# A minibinder on the POLO box of PLK4

The surface this minibinder covers runs across a largely nonpolar patch of strands and helix, with a loop rich in glycine and aspartate on one side and a strand near the end of the chain on the other. It belongs to the POLO box domain of the serine/threonine-protein kinase PLK4 from Drosophila melanogaster.

Target sequence: PIKRINVPEIGIATELSHGVVQVQFYDGSVVSVIPSMQGGGITYTQPNGTSTHFGKGDDLPFPVRDRVGQIPNIQLKLKT

Starting binder, 68 residues: SEEREFYAPGLRITVRRVRRPDGSVAAEITQHIDDPEALRDGRNAFDAALAWSDAIREAFELVAEEEQ

All structures and binding effects described here are computed, not measured. The binder lays its second helix across the patch and its third strand beside target L76 and K77. Each mutant is made from, and compared with, the reference, meaning the best design so far. Substitutions always refer to the binder.

## Along the second helix

E61D makes predicted binding slightly weaker. Binder E61 has no persistent target partner, and the mutant cannot be placed reliably, so the contacts do not explain the cost of a shorter acid.

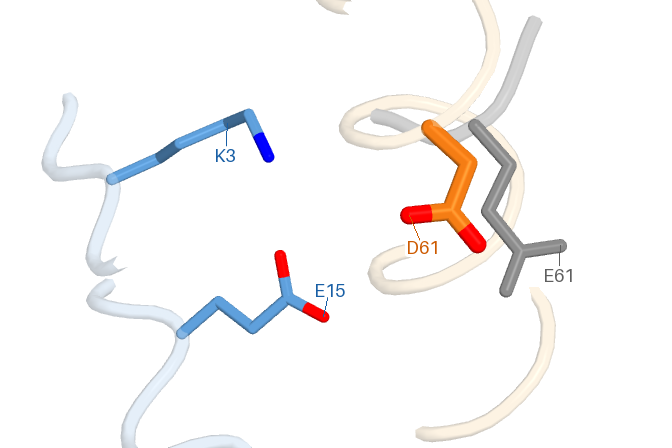
E61D near target K3 and E15, with the old side chain gray, the new one orange and target residues blue. Each close-up shows one of several predicted models, with close polar atoms joined by dashes; the discussion ignores those that don't recur across predictions.

With I56W, predicted binding is weaker. Binder I56 rests against target V21. The mutant's placement is uncertain, but a bulky indole may not fit where isoleucine does.

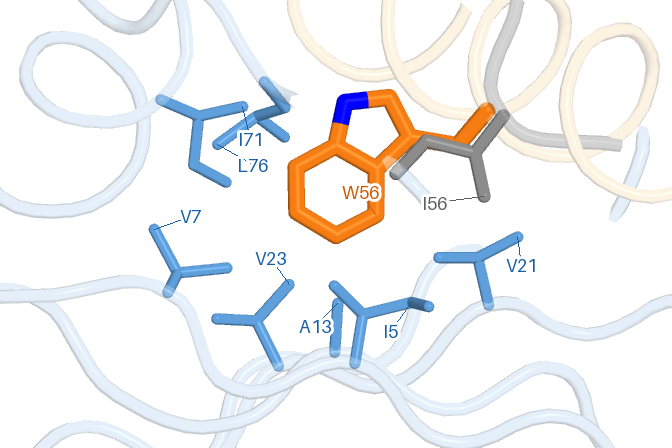
I56W among target I5, V7, V21, V23 and L76.

R43H gives weaker predicted binding. Binder R43 grazes the target loop from G57 to L60, and no dependable arrangement emerges for histidine. A long, positive side chain may suit the acidic target residues D58 and D59 better than a mostly neutral ring.

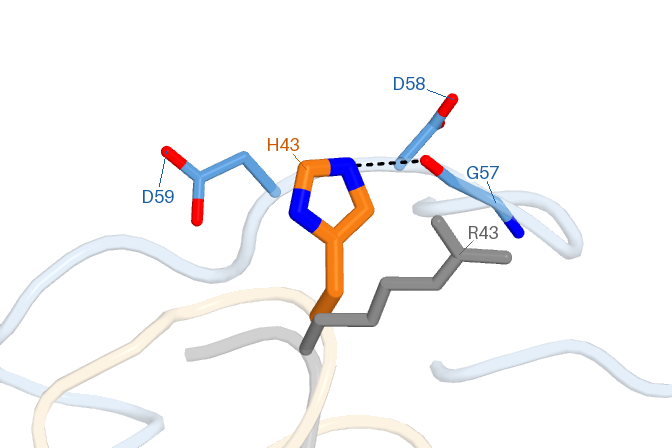
R43H beside target G57, D58 and D59.

The double mutant W52R/S53V is predicted to bind more weakly. Binder W52 lies against target I71 and P72, and binder S53 against target V21 and V33. The new contacts are unresolved, and either substitution could be responsible.

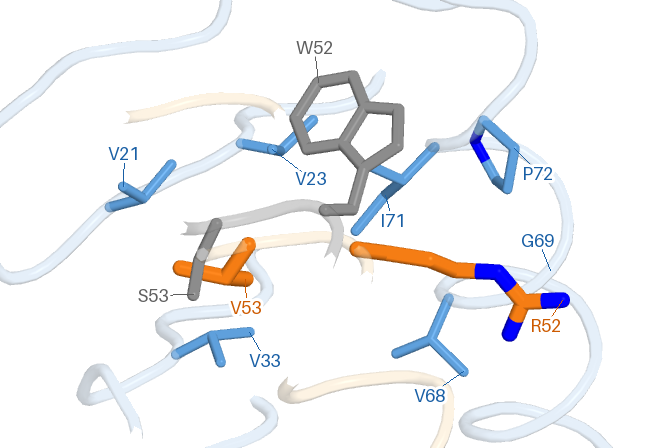
W52R/S53V with target V21, V33, I71 and P72.

## The third strand and the middle of the helix

I29L/T30Q leaves predicted binding about the same. Leucine preserves the contact with target L76 and adds a backbone hydrogen bond to it, while glutamine reaches target Q75 from a previously unengaged position. These extra contacts bring no clear benefit, and the starting design remains the reference.

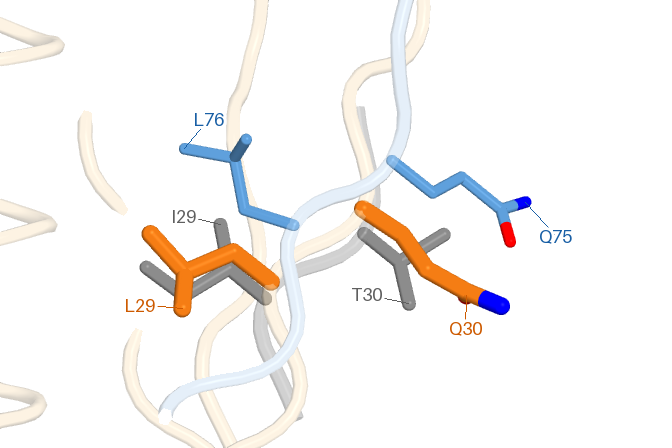
I29L/T30Q beside target Q75 and L76.

For D47Y/A49V, predicted binding is stronger, and this mutant becomes the reference. Tyrosine brushes target K56 and G57, where aspartate had no lasting contact. Valine meets target I42 and V68, as alanine did, and may fill that nonpolar space more fully. Binder Q31 also gains a hydrogen bond to the backbone of target I71. This comparison cannot divide the credit between the two substitutions.

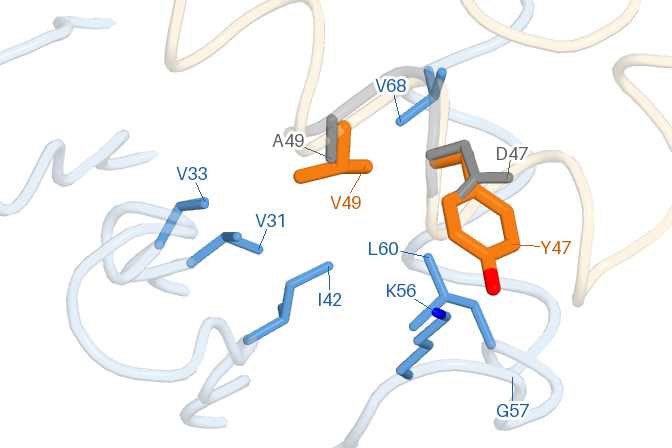
D47Y/A49V with target I42, K56, G57 and V68.

On this new background, W52R/S53V again weakens predicted binding. Binder W52 now touches target I71 and I74, while binder S53 still meets target V21 and V33. The mutant has no trustworthy placement, so the improved helix apparently does not compensate for the pair.

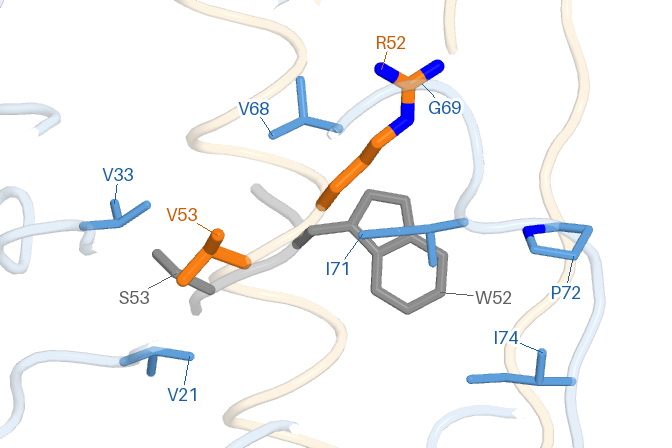
W52R/S53V with target V21, V33, I71 and I74.

W52R alone also yields weaker predicted binding. Arginine's position is unresolved, but exchanging an aromatic ring for a charge beside target I71 and I74 is plausibly costly. W52R could therefore account for the double mutant's loss, although the effect of S53V alone is unknown.

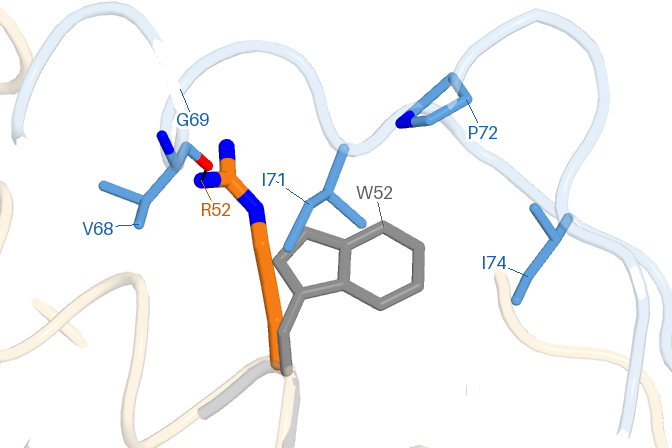
W52R near target V68, I71, P72 and I74.

Q31N strengthens predicted binding and is carried forward. On the third strand, glutamine hydrogen-bonds to the backbone of target I71. Asparagine bonds to the backbones of target I71, P72 and I74, and also nestles against that proline. Being one methylene shorter seems to position the same amide better where the target helix ends.

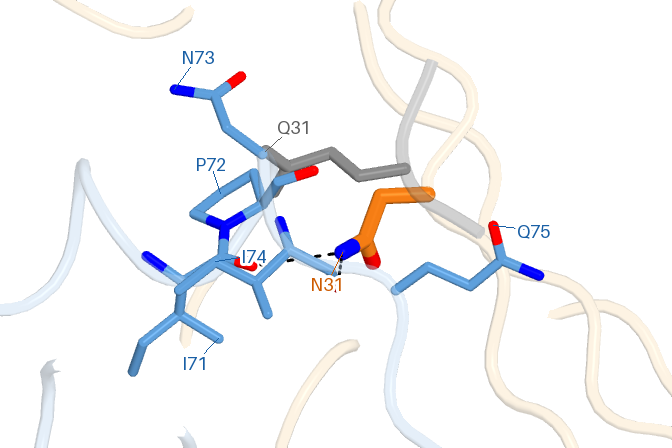
Q31N beside target I71, P72 and I74.

## The nonpolar patch and the acidic loop

When W52R is made in the reference containing N31, predicted binding is far weaker. Here the tryptophan sits among target V23, I71 and L76. The mutant again cannot be positioned with confidence, consistent with a nonpolar site that offers a charge no partner.

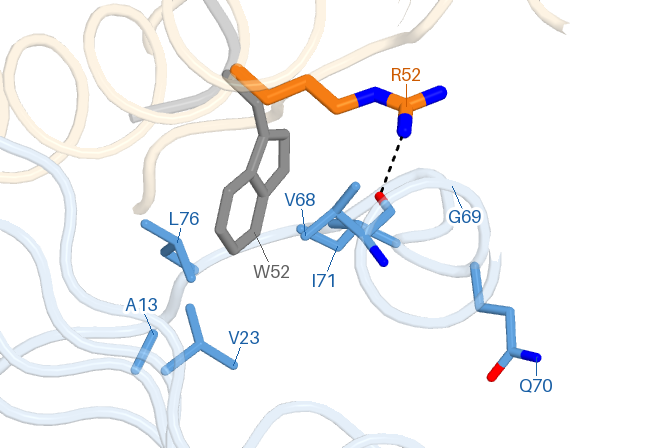
W52R among target V23, I71 and L76.

Predicted binding is probably weaker with W52A. Alanine retains the contact with target I71 but no longer reaches target V23 or L76. Although uncertain, the result suggests that this position needs bulk as well as nonpolar character.

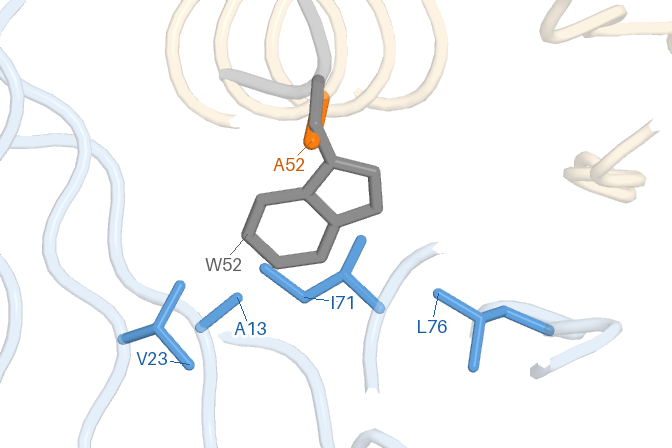
W52A with target A13, V23, I71 and L76.

The reversion V49A makes predicted binding far weaker. Valine contacts target V33, I42 and V68, whereas the alanine mutant has no well-defined fit. Because binder Y47 stays in place, this comparison shows that valine matters in its own right, presumably by filling space. It does not establish what the tyrosine contributes.

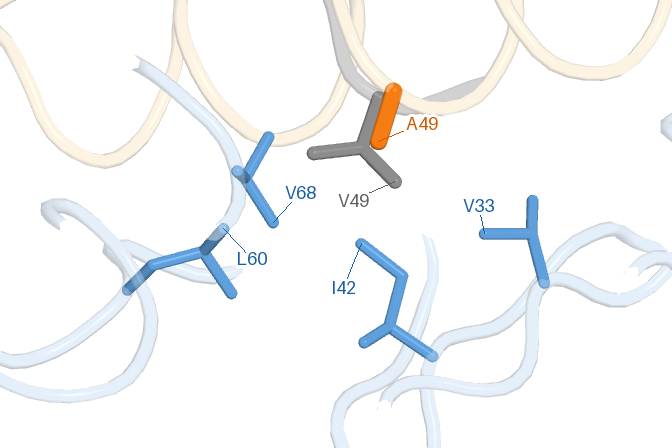
V49A among target V33, I42, L60 and V68.

R43L is predicted to bind far more weakly. Arginine only skims target G57 through L60, and leucine's contacts cannot be assigned. Such light contact hardly explains the loss, but both leucine and histidine would give up most or all of the attraction to the acidic loop.

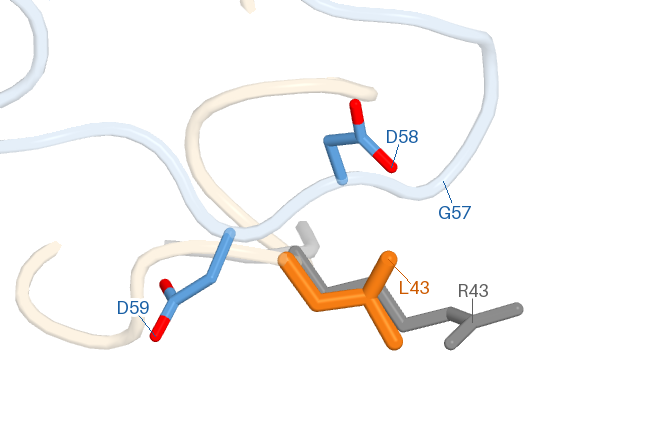
R43L beside target G57, D58 and D59.

## The target's terminal strand

With A26L, predicted binding is far stronger, and the substitution joins the reference. Alanine makes only glancing contact with target L78, while leucine lies against target K77 and K79. Lysine has a long hydrocarbon stem below its charge, which may give leucine a suitable surface.

Neighbouring binder V25 gains a backbone hydrogen bond with target T80, extending the strand pairing. The mutant comes out ahead even though binder V49 loses contact with target V33 and I42.

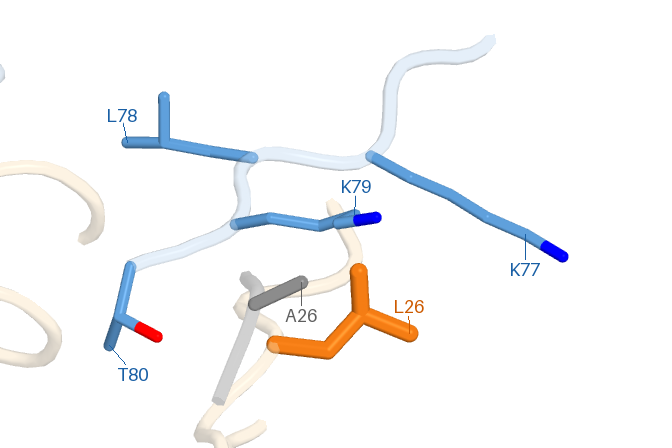
A26L beside target K77, L78, K79 and T80.

## The flanks of the helix contact

L11N/R57F makes predicted binding far weaker. Binder L11, on the second strand, touches target P72, a contact asparagine does not maintain. Binder R57 hydrogen-bonds to the backbones of target G19 and V33, whereas phenylalanine merely rests against target G19 and M37. Either loss could contribute.

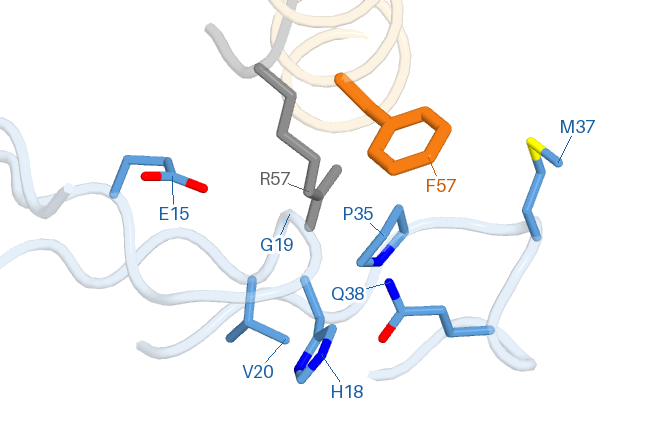
R57F near target G19, P35 and M37.

For the single substitution R57L, predicted binding is also far weaker. Leucine still touches target G19 and V21 and adds target E15, but it loses target P35 and the hydrogen bonds to the backbone. Neither leucine nor phenylalanine has a side-chain donor, which suggests that arginine's polar tip is important here.

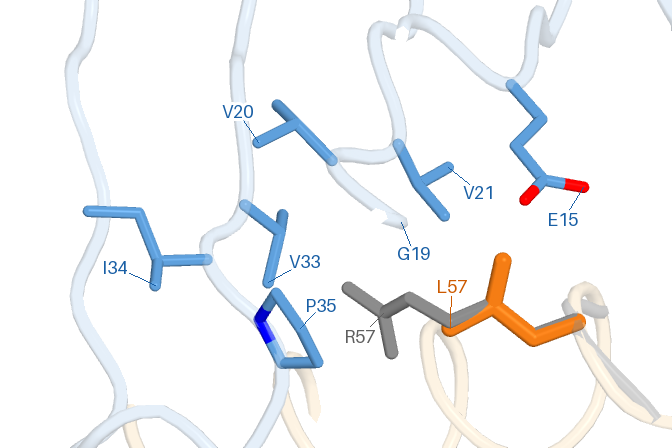
R57L with target E15, G19, V21, V33 and P35.

F46Y leads to far weaker predicted binding. Phenylalanine is surrounded by target G40 to I42, F54 to G57, and L60. Tyrosine gains a hydrogen bond to the backbone of target G41 but loses target G40, F54 and G57. Binder L11 and N31 also lose their hold on target P72. The hydroxyl may shift the binder in a snug pocket, costing more than the new bond repays.

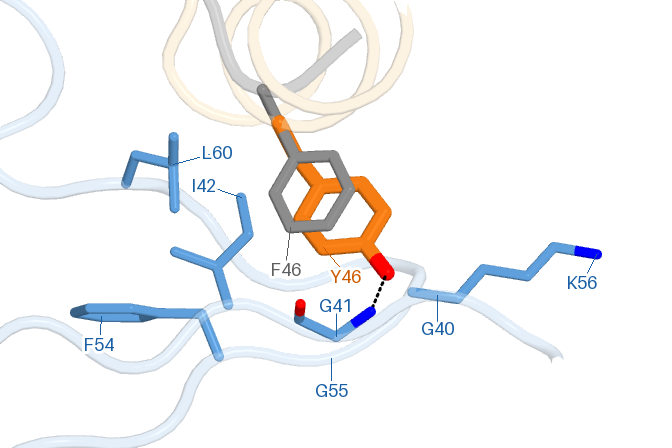
F46Y among target G40, G41, I42, F54 and L60.

## The whole interface

The best design is D47Y/A49V/Q31N/A26L. Its predicted binding is far stronger than that of the starting design, and its interface is modelled with confidence.

Final sequence: SEEREFYAPGLRITVRRVRRPDGSVLAEITNHIDDPEALRDGRNAFYAVLAWSDAIREAFELVAEEEQ

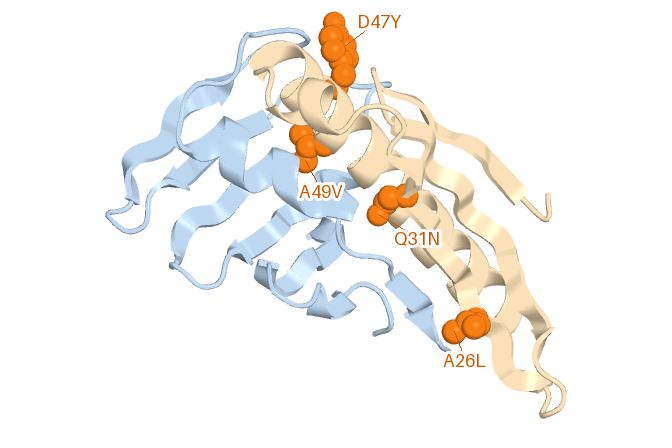
The final complex, with the target pale blue, the binder pale orange and side chains that differ from the start as orange spheres.

The predictions favor a binder strand that pairs with the backbone of target L76, L78 and T80. Along it, they favor leucine at binder position 26, against the target's lysines, and a short amide at 31 to bond with the backbone around target P72.

On the binder's helix, they favor phenylalanine at 46, valine at 49 (modelled alongside tyrosine at 47) and probably a large nonpolar ring at 52. Arginine is preferred at 43, beside the acidic loop, and at 57, where it can donate hydrogen bonds to the target backbone. They argue against a hydroxyl on the ring at 46, alanine at 49, a positive charge at 52, tryptophan's bulk at 56, and nonpolar replacements for either arginine.